The target was the NPC intracellular cholesterol transporter 2-like protein from Haliotis.

Target sequence: MFLHLAAILILTVGSCSGDSVTEYKDCGSSVGEINRIDITPCKSSVRCGIPRGINATLAVNFTAAAQITSAKNFIWGIVDDNMFPYPVPLDACDHMKCPLQSGSQAVYNNAFFISEAFPKINVTAKFQLVDQLDRRIICFTVPIQVLWG

Starting binder: QELFDMDELEELRQEFHDAFNEEQFQQFLEQYRQFQRNGGKSPRLREIFLAFMERFKQFFEEARARQ

All structures and effects described here were computed by prediction; none was measured.

## Step 1: E47R

The binder's E47, on helix 3, rested against target P119. Mutating it to arginine left the ranking essentially unchanged, and the starting design remained the template. R47 only grazed target A117 and P119, so neither the charge nor the close contact seemed important.

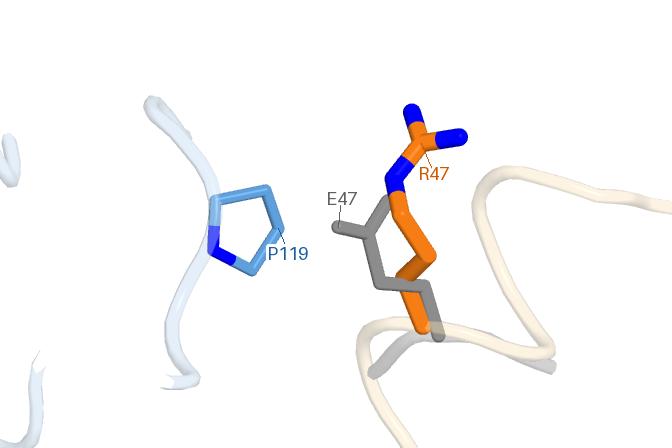
E47R near target P119, with the old side chain gray, the new one orange and the target blue. In every panel, a dashed line is a polar contact in that particular model; the text counts only contacts that most of the models share.

## Step 2: A19Q+N21S

In a binder loop, A19 brushed target V88, P89 and L90, while N21 lay against target F74. The pair was predicted to improve binding and became the template. S21 kept the F74 contact, and Q19 formed a backbone-to-backbone hydrogen bond with L90. That bond may have anchored the loop, although neither mutation was tested alone.

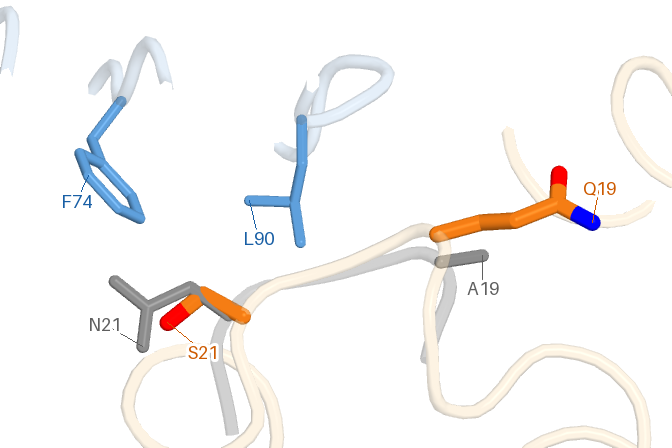
A19Q+N21S with target F74 and L90.

## Step 3: S21N+R44K

Binder S21 touched target F74, and R44 on helix 3 lightly contacted target D80, K120 and I121. With both mutated, the design ranked about level with the template, which was kept. N21 still met F74, and K44 formed a salt bridge with D80, but together they brought no net gain.

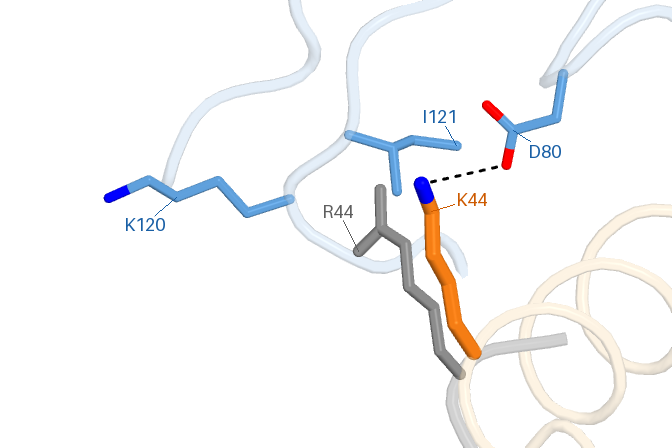
R44K with target D80, K120 and I121.

## Step 4: R55Q

The binder's R55, on helix 3, lay along target Y86 and P87 and hydrogen-bonded to the P87 backbone. Glutamine here was predicted to impair binding and was dropped. Q55 gained hydrogen bonds to target Y86 and the F113 backbone but lost the one to P87. The new bonds apparently could not replace arginine's hold on that loop.

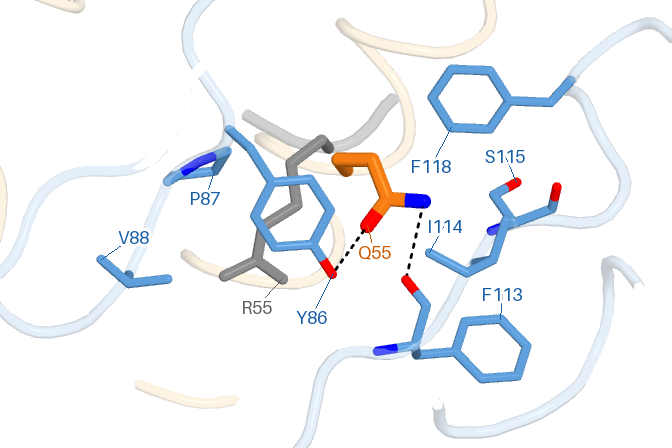
R55Q among target Y86, P87, V88, F113, I114, S115 and F118.

## Step 5: R55K+Q58L

This step changed binder R55, with its bond to target P87, together with Q58, which skimmed target F113. The modelled interaction became much weaker, and the template stayed. K55 preserved the charge and the contacts with Y86 and P87 but not the hydrogen bond, while L58 found no stable partner. Charge alone may not substitute for arginine's guanidinium group, though Q58L could share the blame.

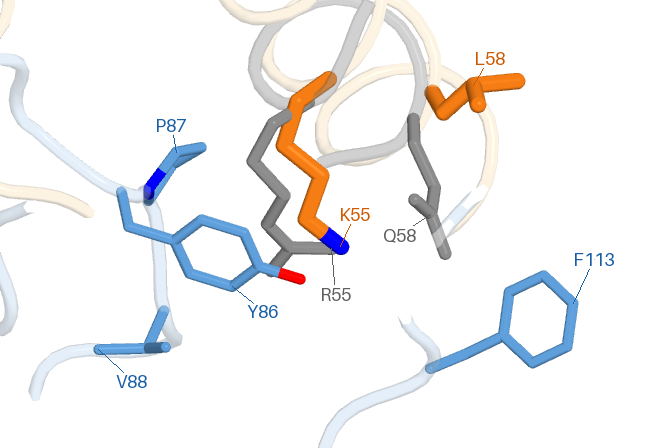
R55K+Q58L with target Y86, P87, V88 and F113.

## Step 6: R44M

Binder R44 sat loosely beside target D80, K120 and I121. Methionine made no appreciable difference to predicted binding and was not retained. M44 settled against target P119 and I121, suggesting that a nonpolar chain served about as well here as a positive one.

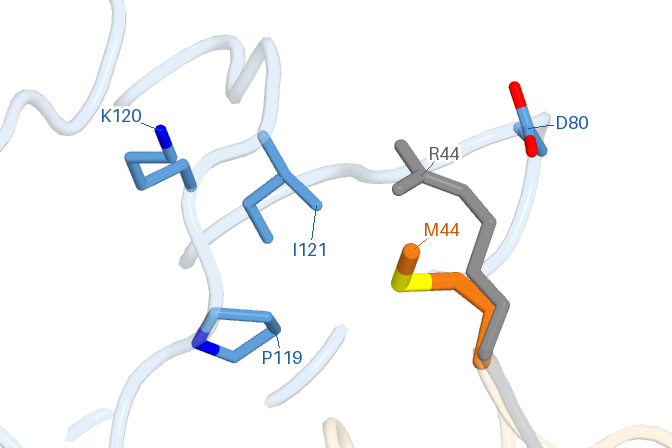
R44M with target D80, P119, K120 and I121.

## Step 7: Q31P

On binder helix 2, Q31 hydrogen-bonded to the backbone of target M83 and leaned on F84. The proline variant ranked far lower and was discarded. P31 touched target M83 and P85 without that bond, and binder Q24 lost its hold on target I75, W76 and P85. Proline lacks the amide hydrogen a helix needs, so it probably distorted this whole stretch.

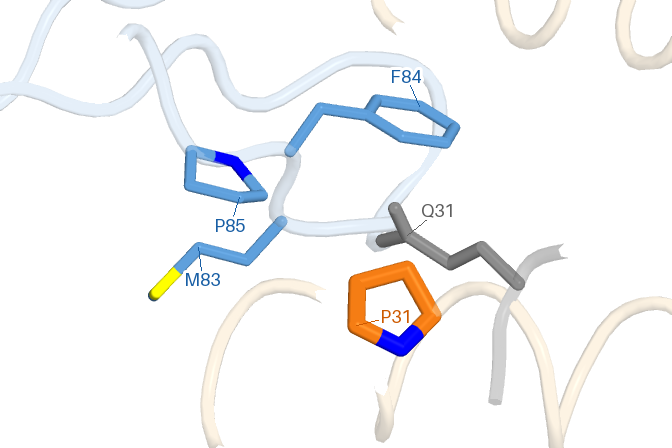
Q31P with target M83, F84 and P85.

## Step 8: Q19K

Binder Q19 held target L90 through a main-chain hydrogen bond. Lysine was expected to bind about equally well, so glutamine stayed. The bond persisted, as suits an interaction that does not use the side chain.

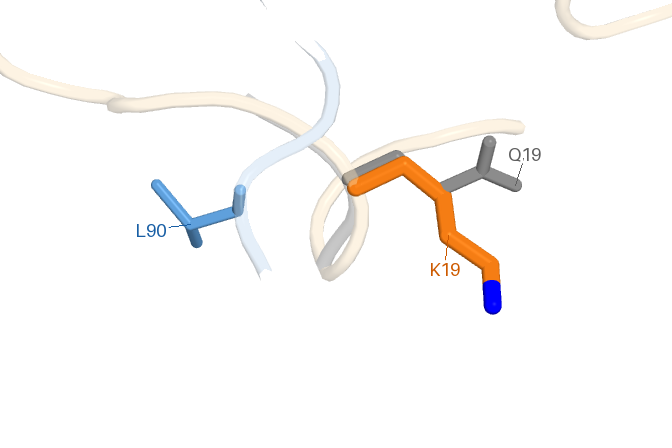
Q19K beside target L90.

## Step 9: S21D+F59Y

Binder S21 met target F74, while F59 on helix 3 covered target P87, V88 and P89. Mutating both was predicted to diminish binding sharply, and the pair was rejected. Both new residues kept the same partners, so the contacts did not explain the loss. Placing a charge or a hydroxyl against nonpolar surface could have been costly.

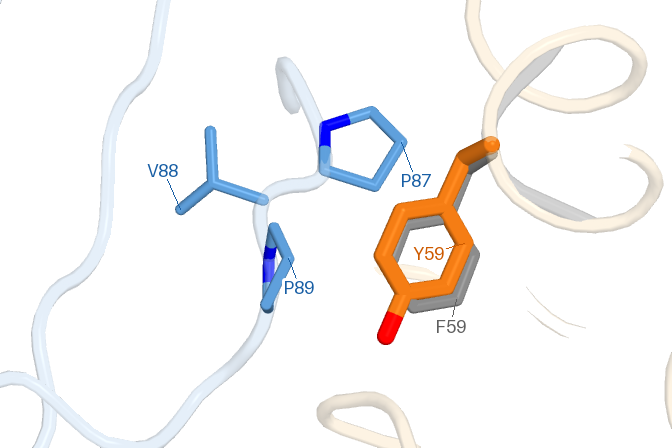
F59Y with target P87, V88 and P89.

## Step 10: F52Y

The binder's F52, on helix 3, nestled among target G77, F84, Y86 and F118. Tyrosine gave what was expected to be a much weaker binder, and it was not adopted. Y52 hydrogen-bonded to the F84 backbone and traded G77 for P85. This largely aromatic pocket probably could not accommodate a hydroxyl without displacing the ring.

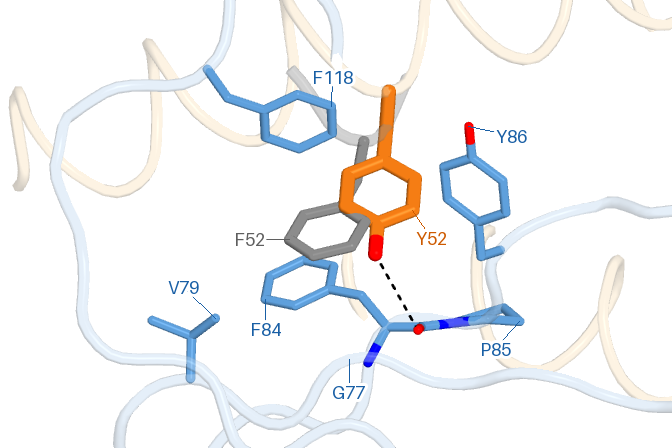
F52Y among target G77, V79, F84, P85, Y86 and F118.

## Step 11: E54K+F59Y

Binder E54 made glancing contact with target S115 and A117, and F59 lay over target P87, V88 and P89. This combination ranked far below the template and was set aside. K54 had no consistent contact, while Y59 stayed on the same patch. Its presence in two much poorer pairs cast suspicion on F59Y, without isolating it.

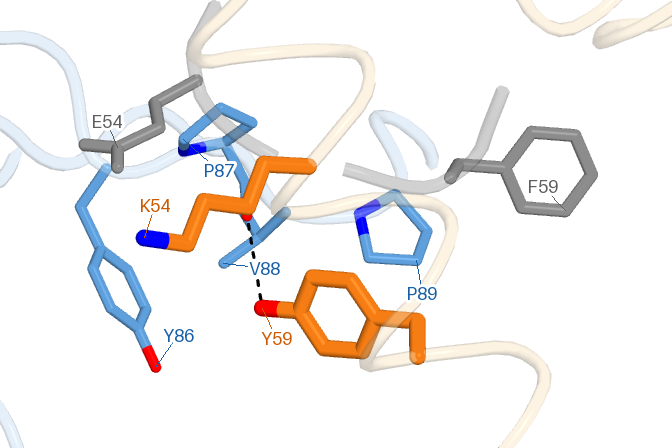
F59Y+E54K with target Y86, P87, V88 and P89, the old binder superimposed on the new pose.

## Step 12: I48L

On binder helix 3, I48 contacted target V79, F84 and I121. Leucine was predicted to boost binding and entered the template. L48 kept V79 and F84, though not I121. Meanwhile binder F28 engaged target F84 and P85, and binder Q27 bonded to the target's M83 backbone. Leucine's different branching and greater helix preference may have seated both helices better.

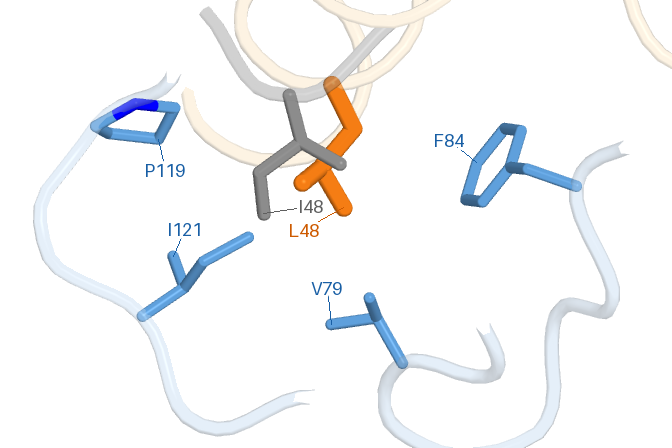
I48L with target V79, F84, P119 and I121.

## Step 13: N38A

Binder N38, on helix 2, had no persistent contact with the target. With alanine the modelled interaction got weaker, so asparagine was kept. A38 made no lasting contact either, leaving the result unexplained by the interface; asparagine may have helped cap the helix.

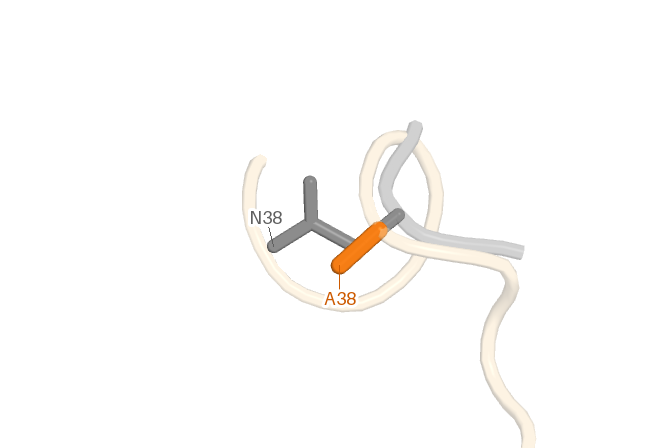
N38A, with no target residue close enough to draw.

## Step 14: D18L+F59R

The binder's loop residue D18 just reached target L90, and F59 covered target P87, V88 and P89. Predicted binding was severely impaired, and the template was unchanged. The binder could not be placed reliably, so no new contacts could be read. A charged arginine would be a poor match for that proline and valine surface, but D18L may also have contributed.

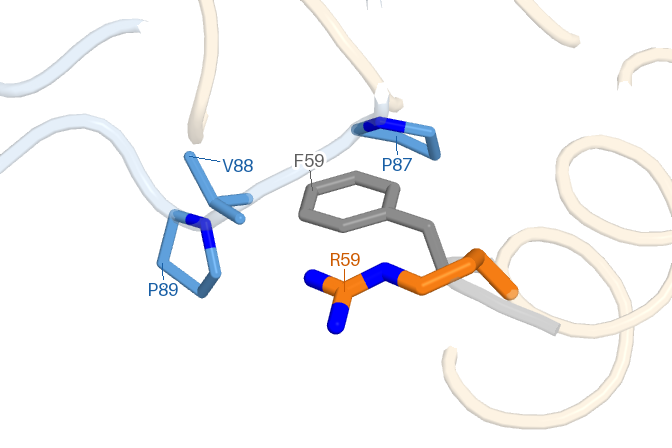
F59R with target P87, V88 and P89.

## Step 15: F28L

Binder F28, on helix 2, pressed against target F84 and P85. The leucine variant ranked much lower and went no further. L28 scarcely reached P85, and binder Q27 and Q31 both lost their bonds to the target's M83 backbone. The larger ring probably helped position helix 2.

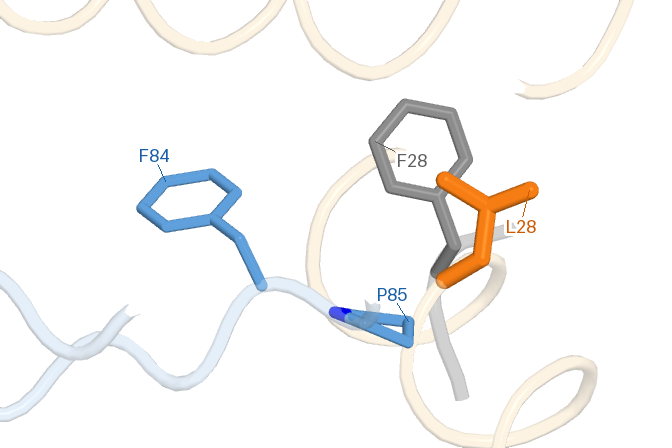
F28L with target F84 and P85.

## Step 16: F49L+R55Y

Binder F49 touched target F84, while R55 gripped target Y86 and P87. The double mutant was expected to be a far weaker binder and was dropped. L49 still met F84, and Y55 bonded to the backbones of target F113 and S115 instead of P87. Losing the P87 bond again accompanied a decline, although the smaller residue at 49 could also have mattered.

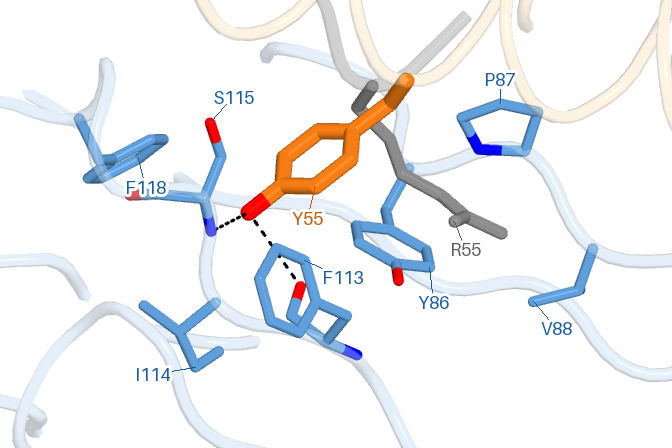
R55Y among target Y86, P87, V88, F113, I114, S115 and F118.

## Step 17: F56W

The binder's F56, on helix 3, lay against target P85 and P87. Tryptophan made the modelled interaction stronger, and this design became the template. W56 kept both partners, and binder F52 regained target Y86, although binder F28 lost its target contacts. Prolines stack well on aromatic faces, so the broader indole plausibly covered them better.

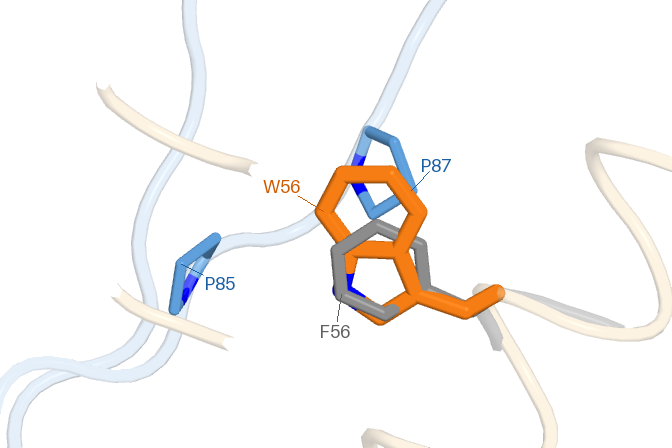
W56 replacing F56 beside target P85 and P87.

## Step 18: E30D

Binder E30, on helix 2, had no regular partner on the target. Aspartate had essentially no effect on the ranking and was not carried forward. D30 likewise stayed clear of the interface, with the charge preserved.

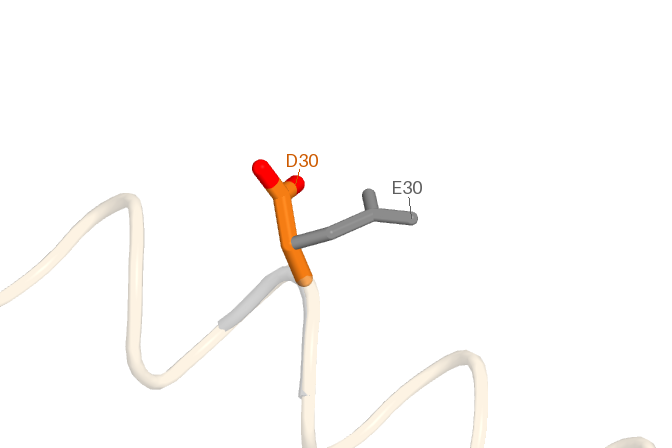
E30D, with no target residue within drawing range.

## Step 19: R55Q

In the template now carrying L48 and W56, binder R55 still touched target Y86 and bonded to the P87 backbone. Glutamine was again predicted to diminish binding, and arginine stayed. Q55 hydrogen-bonded to Y86 and touched target F118 but let go of P87, reinforcing the inference that this attachment mattered.

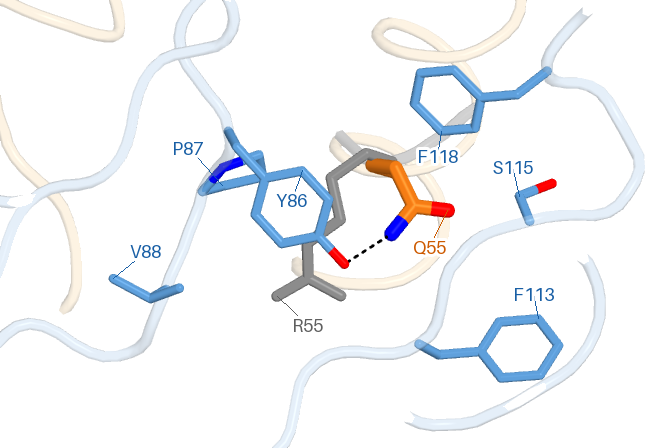
R55Q with target Y86, P87, V88, F113, S115 and F118.

## The final design

The best design came from step 17. It carried A19Q+N21S+I48L+F56W and ranked far higher than the start, with a confidently predicted interface.

Final binder: QELFDMDELEELRQEFHDQFSEEQFQQFLEQYRQFQRNGGKSPRLRELFLAFMERWKQFFEEARARQ

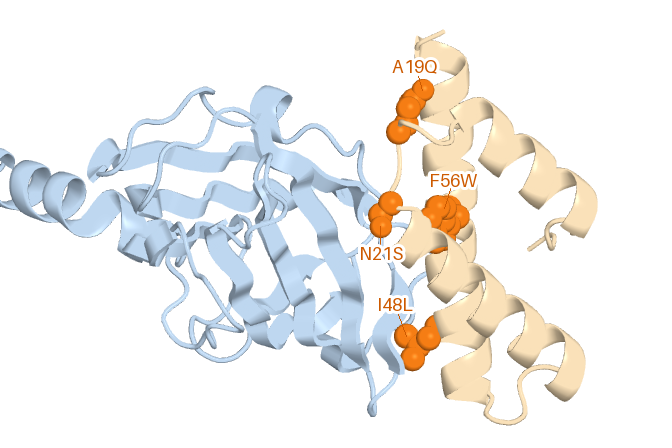
The final complex, with the target pale blue, the binder pale orange and the mutated side chains as orange spheres.

## What this target wants

The predictions favored a well-fitted hydrophobic face on binder helix 3, covering the target's F84 to P89 stretch and nearby F118. That meant leucine at binder position 48 against target V79 and F84, phenylalanine at 52 in the aromatic pocket, and tryptophan at 56 over target P85 and P87. Phenylalanine also looked preferable at 59, although its replacements were only tested in pairs.

Around that face, the favored designs hydrogen-bonded to the target's backbone: binder R55 to P87, Q31 to M83, Q24 to I75, and the main chain at 19 to L90. Binder positions 19, 30, 44 and 47 tolerated the alternatives tried.

The predictions argued against a hydroxyl at binder position 52, proline at 31, leucine at 28, alanine at 38 and replacing R55. Extra hydrogen bonds were not enough when they came at the expense of the hydrophobic fit or the hold on target P87.